User: The target is a YecA family protein from Roseobacteraceae, possibly one domain of it: MDQSDQELDRLNALLHALPAENMPMALSELDGYIVGVLACPEMIPPSEWLPQVWGETGEAEFPDQQSAEETVGAVMAHYNSVVEAITGSLWVEPIY

The starting nanobody, numbered sequentially along its chain: QVQLVESGGGLVQAGGSLRLSCAASGYTAGTIGMGWFRQAPGKEREGVAAMLFFNGEPLYADSVKGRFTISRDKGKNTVYLQMDSLKPEDTATYYCAALSATSSEITISQWGQGTQVTVSS

A model of the two together, with the target as the first chain:
Amino acid sequence: MDQSDQELDRLNALLHALPAENMPMALSELDGYIVGVLACPEMIPPSEWLPQVWGETGEAEFPDQQSAEETVGAVMAHYNSVVEAITGSLWVEPIY
Amino acid sequence: QVQLVESGGGLVQAGGSLRLSCAASGYTAGTIGMGWFRQAPGKEREGVAAMLFFNGEPLYADSVKGRFTISRDKGKNTVYLQMDSLKPEDTATYYCAALSATSSEITISQWGQGTQVTVSS
């Protein structure tokens, strides 16, 4: 298992640890959500889009501060990796 | 549904400047930005500059950095390409494109018709 697979497995586990009654995003939903955030004509800061990851109310119920920091950090790292993949693709393949 | 109309091409001497415009009739849901591409005779179409809406830093091909500037008029769905210090190697048909994305790559959702830029020595 390479490092990126381990990071995705950890992120998936962190999302599944959130209270199910709040209906937090699954990893697959997070990808589409991030693309949707990026497709807005105005930049949307993390303080405005992150709460929806935790659930429909936007409330986060973390067991402790370390858990909160790890989960937020993992989501932000994934967001940055999506941005990097998108911007890095622009000149890589012939565009038909 | 989106229609892209380029303008501003022409003939110019080396060292000169041109400003290209691309007016979009609207946007398709999922559009993440606008870009300029070019194709010289006998060559493949290549990226020149792009403006992604979520990113404040425009992207440029190495061959045009410092000479070309992409900008946007937010109110008019219009992007511009200011081309300074033009070289004969910049001669090409320039195309505007609407950019979409998956979570891993950019795709082109619409091309413009193209505008000719010819740089004489």

Expert: All structures and binding changes here are computed predictions, not lab measurements.

User: The first round is S103K. The binder's S103, in CDR3, rests against target D31. Is the variant a weaker or stronger partner?

Expert: Weaker, the prediction suggests, so S103 stays. Lysine beside aspartate looks attractive, but this variant has no reliable modelled placement, leaving no contacts to explain the drop.

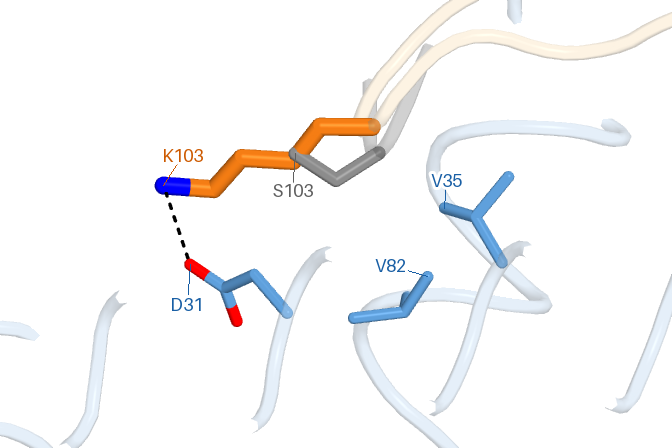
S103K near target D31, V35 and V82, with the old side chain gray, the new one orange and target residues blue. In every panel, a dashed line is a polar contact in that particular model; the text follows the consensus of the predictions, so the two can differ.

User: E105 in CDR3 only grazes target I86 and S89. Would E105Q bind weaker than the running best, or stronger?

Expert: Stronger, by prediction, and it becomes the running best. Q105 brushes the same residues plus A85, while binder F53 gains target C40 and binder A61 gains target W91. These light contacts explain little, but shedding a negative charge may help against an acidic target.

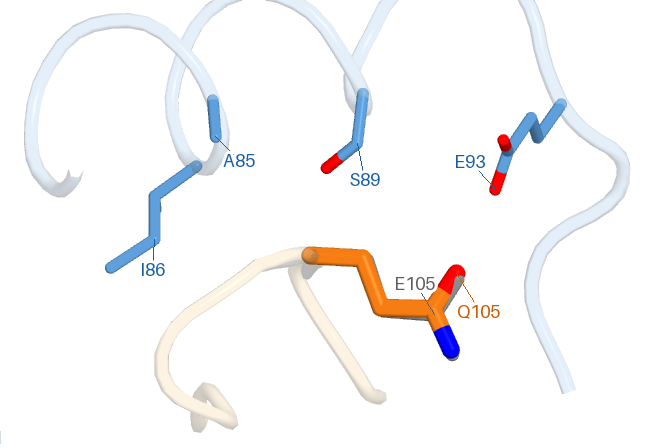
E105Q with target A85, I86, S89 and E93.

User: F54 in CDR2 lies against target L38, V83 and T87. What verdict would you give F54Q?

Expert: Favourable; predicted binding goes up, and Q54 is carried forward. It contacts target V37, L38, M43 and I44 and hydrogen-bonds to the backbone of C40, E42 and I44. Its amide probably satisfies polar groups in that loop, which a phenyl ring cannot do. Elsewhere, binder I32 gains L38, L52 gains T87 and R72 bonds to the P41 backbone, while L59 loses W91 and S103 eases off D31.

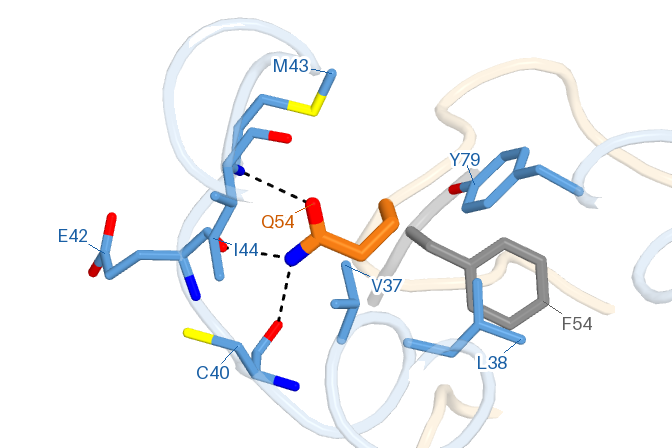
F54Q with target V37, L38, C40, E42, M43, I44 and Y79.

User: Thinking about I32Y in CDR1, where the isoleucine sits against target L38 and A39. Worth it?

Expert: Probably not; binding is predicted to fall sharply, so I32 stays. No dependable complex emerges. One possibility is that tyrosine is too bulky to fit against this helix.

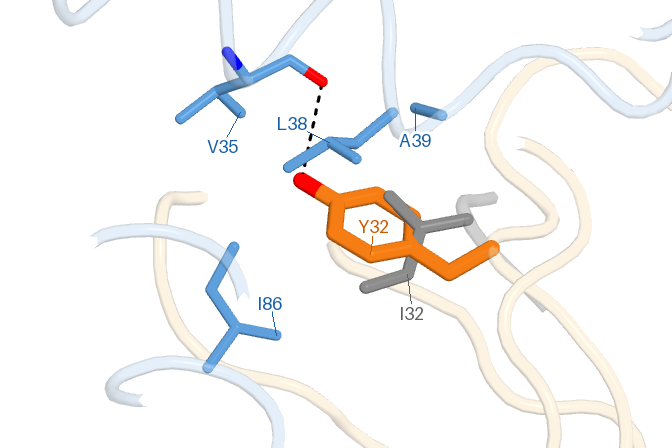
I32Y with target V35, L38, A39 and I86.

User: F53 in CDR2 covers target C40 and P41. Can you tell me whether F53P damages the interface?

Expert: Yes, predicted binding suffers, and it is dropped. P53 only skims target M43. Binder L59 regains W91, but L52 loses T87 and Q54 loses V37 and I44. Proline offers less reach and restricts the backbone, which may displace its neighbours.

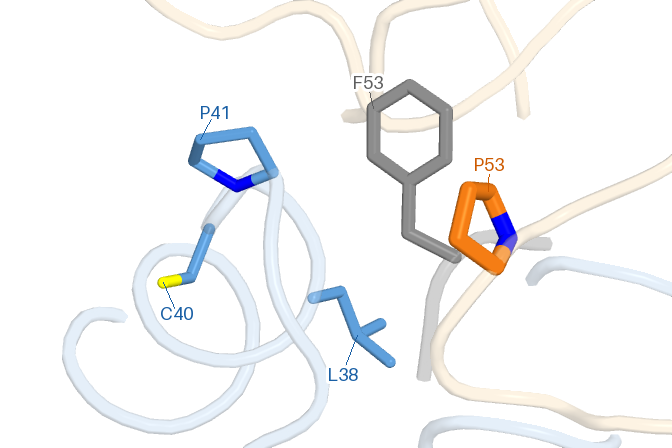
F53P with target L38, C40 and P41.

User: Back to I32, still against target L38 and A39. Is the I32M variant a weaker or stronger partner?

Expert: Weaker, it appears from the prediction, so isoleucine remains. M32 keeps L38 and trades A39 for I86. Binder G30 gains a backbone hydrogen bond with A39, but F53 loses C40, Q54 loses V37 and R72 loses its bond to P41. The longer side chain may shift how the neighbouring loop sits.

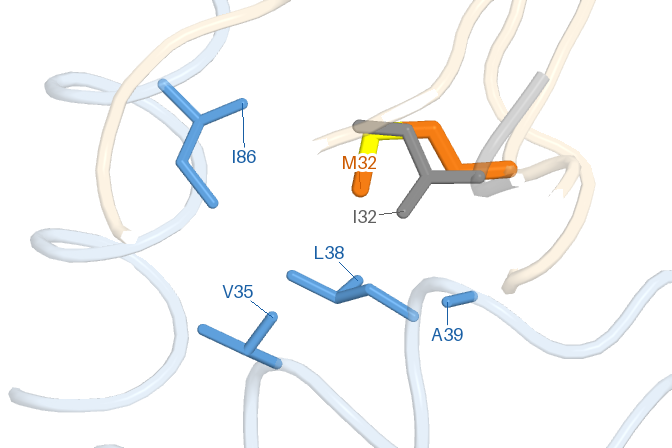
I32M with target V35, L38, A39 and I86.

User: L59 in CDR2 leans on target T87. Would L59I bind weaker than the running best, or stronger?

Expert: Weaker is the prediction, and L59 is kept. I59 touches target T87, L90 and W91, so the contacts don't explain the loss. Touching more residues need not mean fitting better.

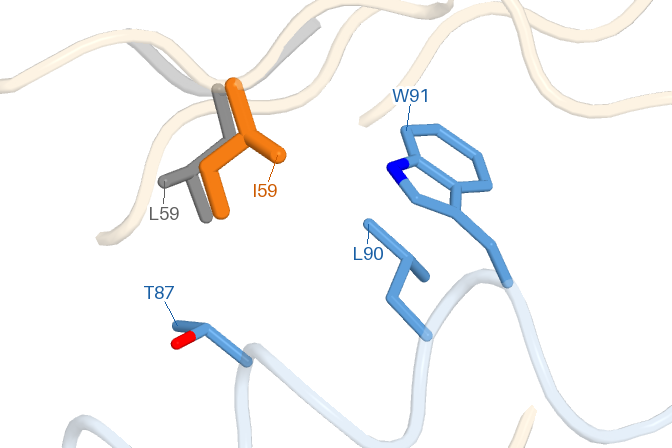
L59I with target T87, L90 and W91.

User: Next is I32W/Q54V/S103M. I32 meets target L38 and A39, Q54 bonds to the backbone of C40, E42 and I44, and S103 lightly touches D31, V35, V82 and I86. Your verdict?

Expert: Very unfavourable; predicted binding drops steeply, and none is kept. The complex cannot be modelled with confidence. Tryptophan may crowd the helix, and valine cannot make glutamine's side-chain hydrogen bonds, but no single mutation can be blamed.

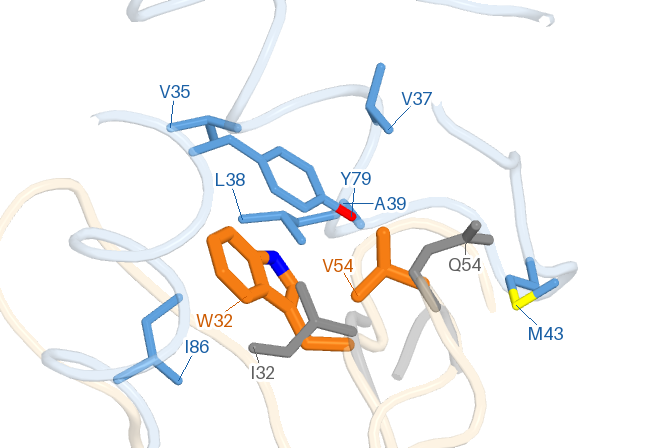
Q54V and I32W with target V35, V37, L38, A39, M43, Y79 and I86.

User: Thinking about Q54G alone. Besides those backbone bonds, Q54 contacts target V37, L38, M43 and I44. Worth it?

Expert: Probably not; a large fall in binding is predicted, with no trustworthy placement. Q54 stays. Glycine removes both packing and side-chain hydrogen bonding, so the earlier gain probably came from what glutamine adds, beyond merely removing phenylalanine.

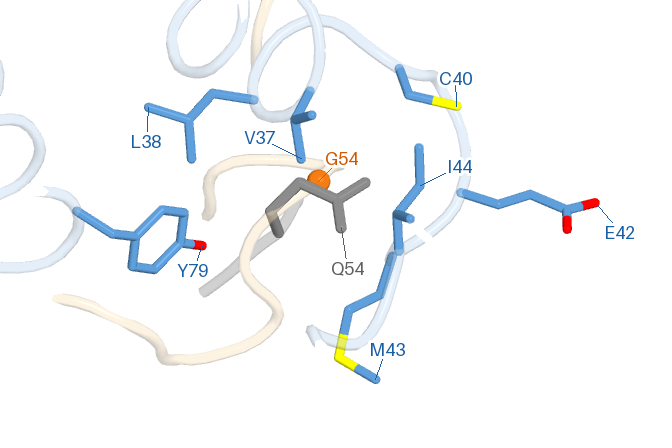
Q54G with target V37, L38, C40, E42, M43, I44 and Y79.

User: Does L59F damage the interface? The leucine is still against target T87.

Expert: Yes, binding is expected to suffer, so L59 remains. F59 keeps T87, but binder A61 loses target W91. With isoleucine also scoring lower, this spot may prefer leucine's particular shape over hydrophobicity in general.

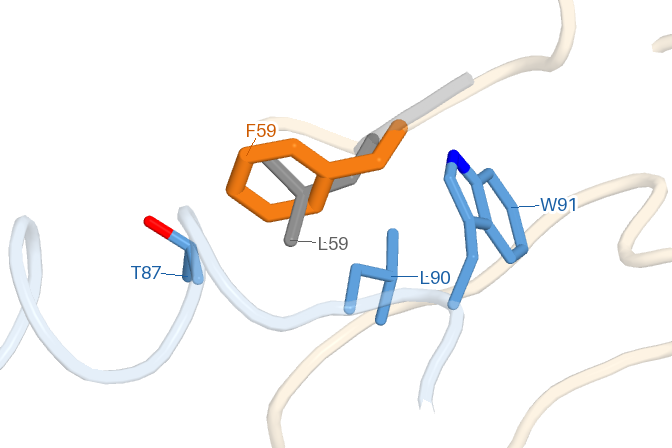
L59F with target T87, L90 and W91.

User: Now F53W/N55L/S103K. F53 covers target C40 and P41, N55 in CDR2 grazes V83, and S103 brushes D31, V35, V82 and I86. Weaker or stronger partner?

Expert: Stronger, the prediction says, and all three enter the running best. W53 keeps C40 and P41, L55 settles against V83, and K103 forms a salt bridge with D31. Binder L59 gains W91 and W111 gains I95, while L52 loses T87 and Q54 loses V37 and I44.

Leucine plausibly suits the nonpolar V83 better than asparagine does, but the credit belongs to the set. S103K alone lowered predicted binding in the starting design, so its effect may depend on its surroundings.

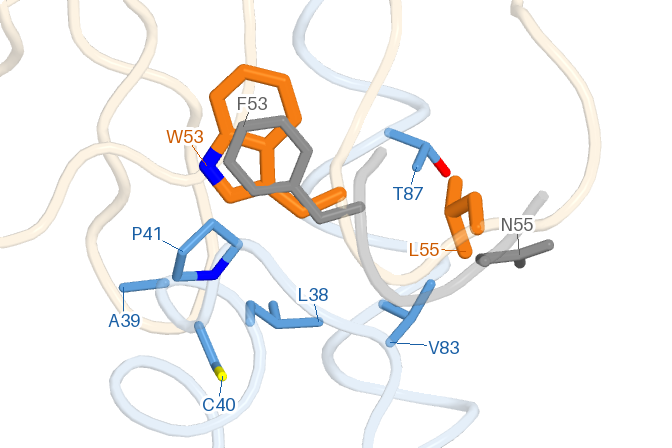
F53W and N55L with target L38, A39, C40, P41, V83 and T87.

User: I32 contacts target L38 and A39. In CDR3, L99 skims target L90, while I106 rests on I86 and L90 and makes a backbone hydrogen bond to S89. Would I32L/L99P/I106F bind weaker than the running best, or stronger?

Expert: Much weaker, by prediction, so the set is discarded. L32 adds I86, P99 presses on L90, and F106 contacts I86, S89 and L90 but lacks the hydrogen bond. Binder L52 gains L90 and Q54 bonds to the V37 backbone, yet F37 loses I95, A61 loses W91 and A101 loses I86. Reshaping CDR3 may unseat the wider interface, though the mutations' effects cannot be separated.

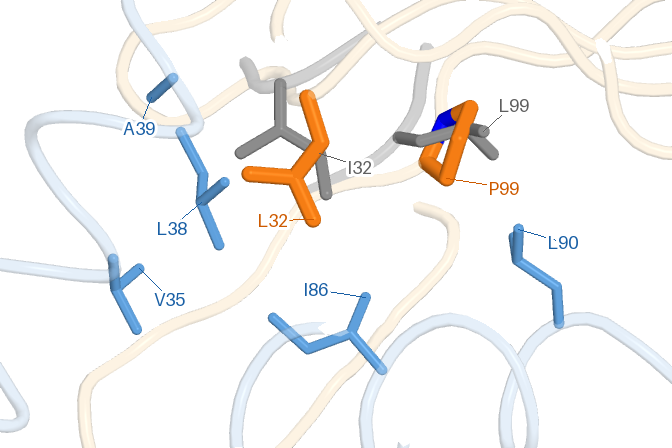
I32L and L99P with target V35, L38, A39, I86 and L90.

User: K103 has that salt bridge with target D31. What verdict would you give K103F?

Expert: Neutral; predicted binding is about flat, and K103 stays. F103 gives up D31 and only brushes target V35. The salt bridge therefore seems dispensable, perhaps because the cost of stripping water from the charges offsets their attraction.

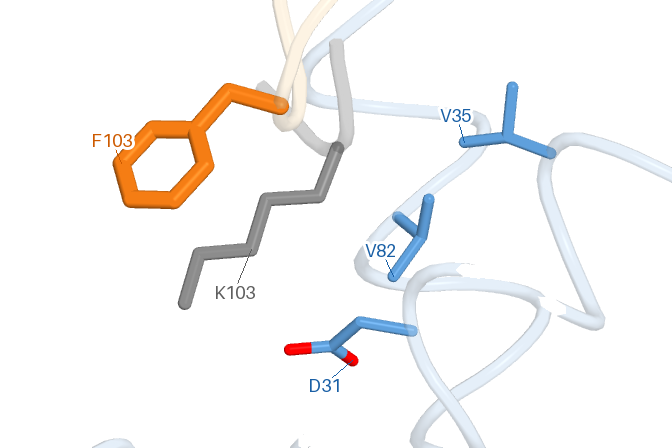
K103F with target D31, V35 and V82.

User: Thinking about W53I, where the tryptophan covers target C40 and P41. Worth it?

Expert: Not for binding; little change is expected, so W53 is retained. I53 loses C40 but keeps P41. A large ring seems unnecessary here, and nonpolar contact with P41, which the proline variant lost, may be enough.

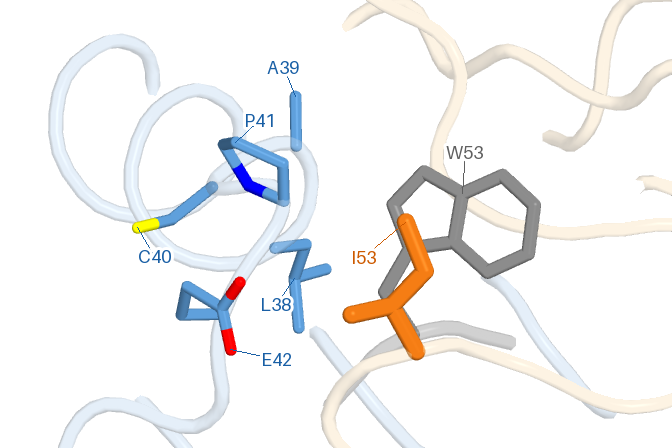
W53I with target L38, A39, C40, P41 and E42.

User: T31 in CDR1 makes only glancing contact with target A39. Does T31S damage the interface?

Expert: No, predicted binding holds, though without a gain T31 stays. S31 grazes target L38 and A39, and binder I108 gains a backbone hydrogen bond with target Y96. Threonine's methyl group probably contributes little at this edge.

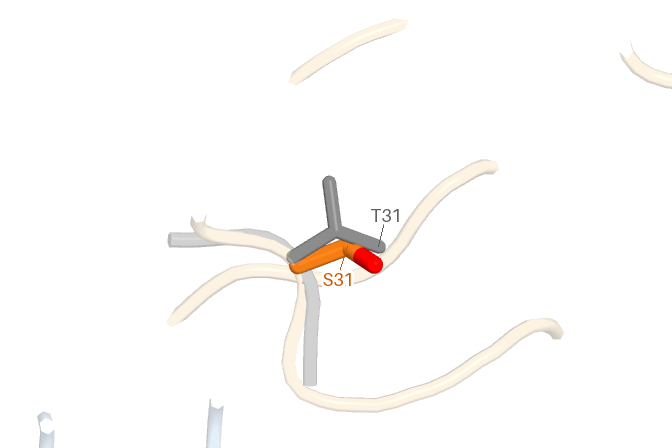
T31S, with no target residue close enough to be drawn.

User: Consider Q54H/L59T/K103R. Q54 contacts target L38 and M43 and bonds to the backbone of C40, E42 and I44. L59 now meets T87, L90 and W91, and K103 pairs with D31. Weaker or stronger partner?

Expert: Far weaker, the prediction indicates, with no credible bound arrangement, so none is adopted. Arginine keeps the charge, but histidine may miss glutamine's hydrogen-bond geometry and threonine offers less nonpolar surface than leucine. Their individual shares are unknown.

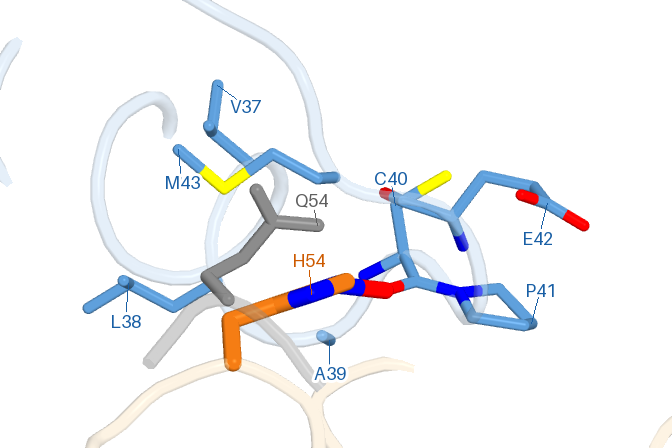
Q54H with target V37, L38, A39, C40, P41, E42 and M43.

User: Which design comes out best overall?

Expert: The one carrying F53W/F54Q/N55L/S103K/E105Q. It is predicted to bind far better than the start, with a moderately confident interface.

Its sequence is: QVQLVESGGGLVQAGGSLRLSCAASGYTAGTIGMGWFRQAPGKEREGVAAMLWQLGEPLYADSVKGRFTISRDKGKNTVYLQMDSLKPEDTATYYCAALSATKSQITISQWGQGTQVTVSS

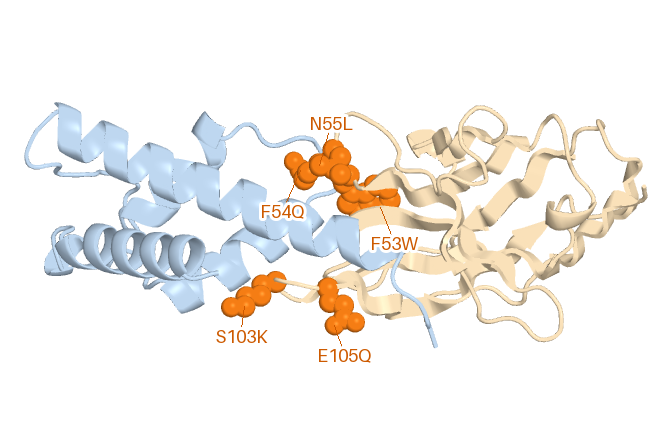
The whole final complex, with the target pale blue, the binder pale orange and side chains that differ from the start as orange spheres.

User: So what does this target want from a binder?

Expert: The predictions favour glutamine at binder position 54, hydrogen-bonding to the target's loop backbone at C40, E42 and I44. Around it they favour fitted nonpolar side chains: I32 against target L38 and A39, L59 against T87, L90 and W91, and a residue at 53 that reaches P41, whether tryptophan or isoleucine. L55 against target V83 belongs to an improving set but is never tested alone. At 105, neutral glutamine is preferred to glutamate.

The modelled interface also rests on binder A101 and I106 against target I86, I106 against L90 and S89, and F37, I108 and W111 around target I95, though no single mutation tests these.

Binder position 31 tolerates serine, and 103 accepts phenylalanine as well as lysine in the final design. The predictions argue against tyrosine or methionine at 32, proline at 53, glycine or a return to phenylalanine at 54, and isoleucine or phenylalanine at 59.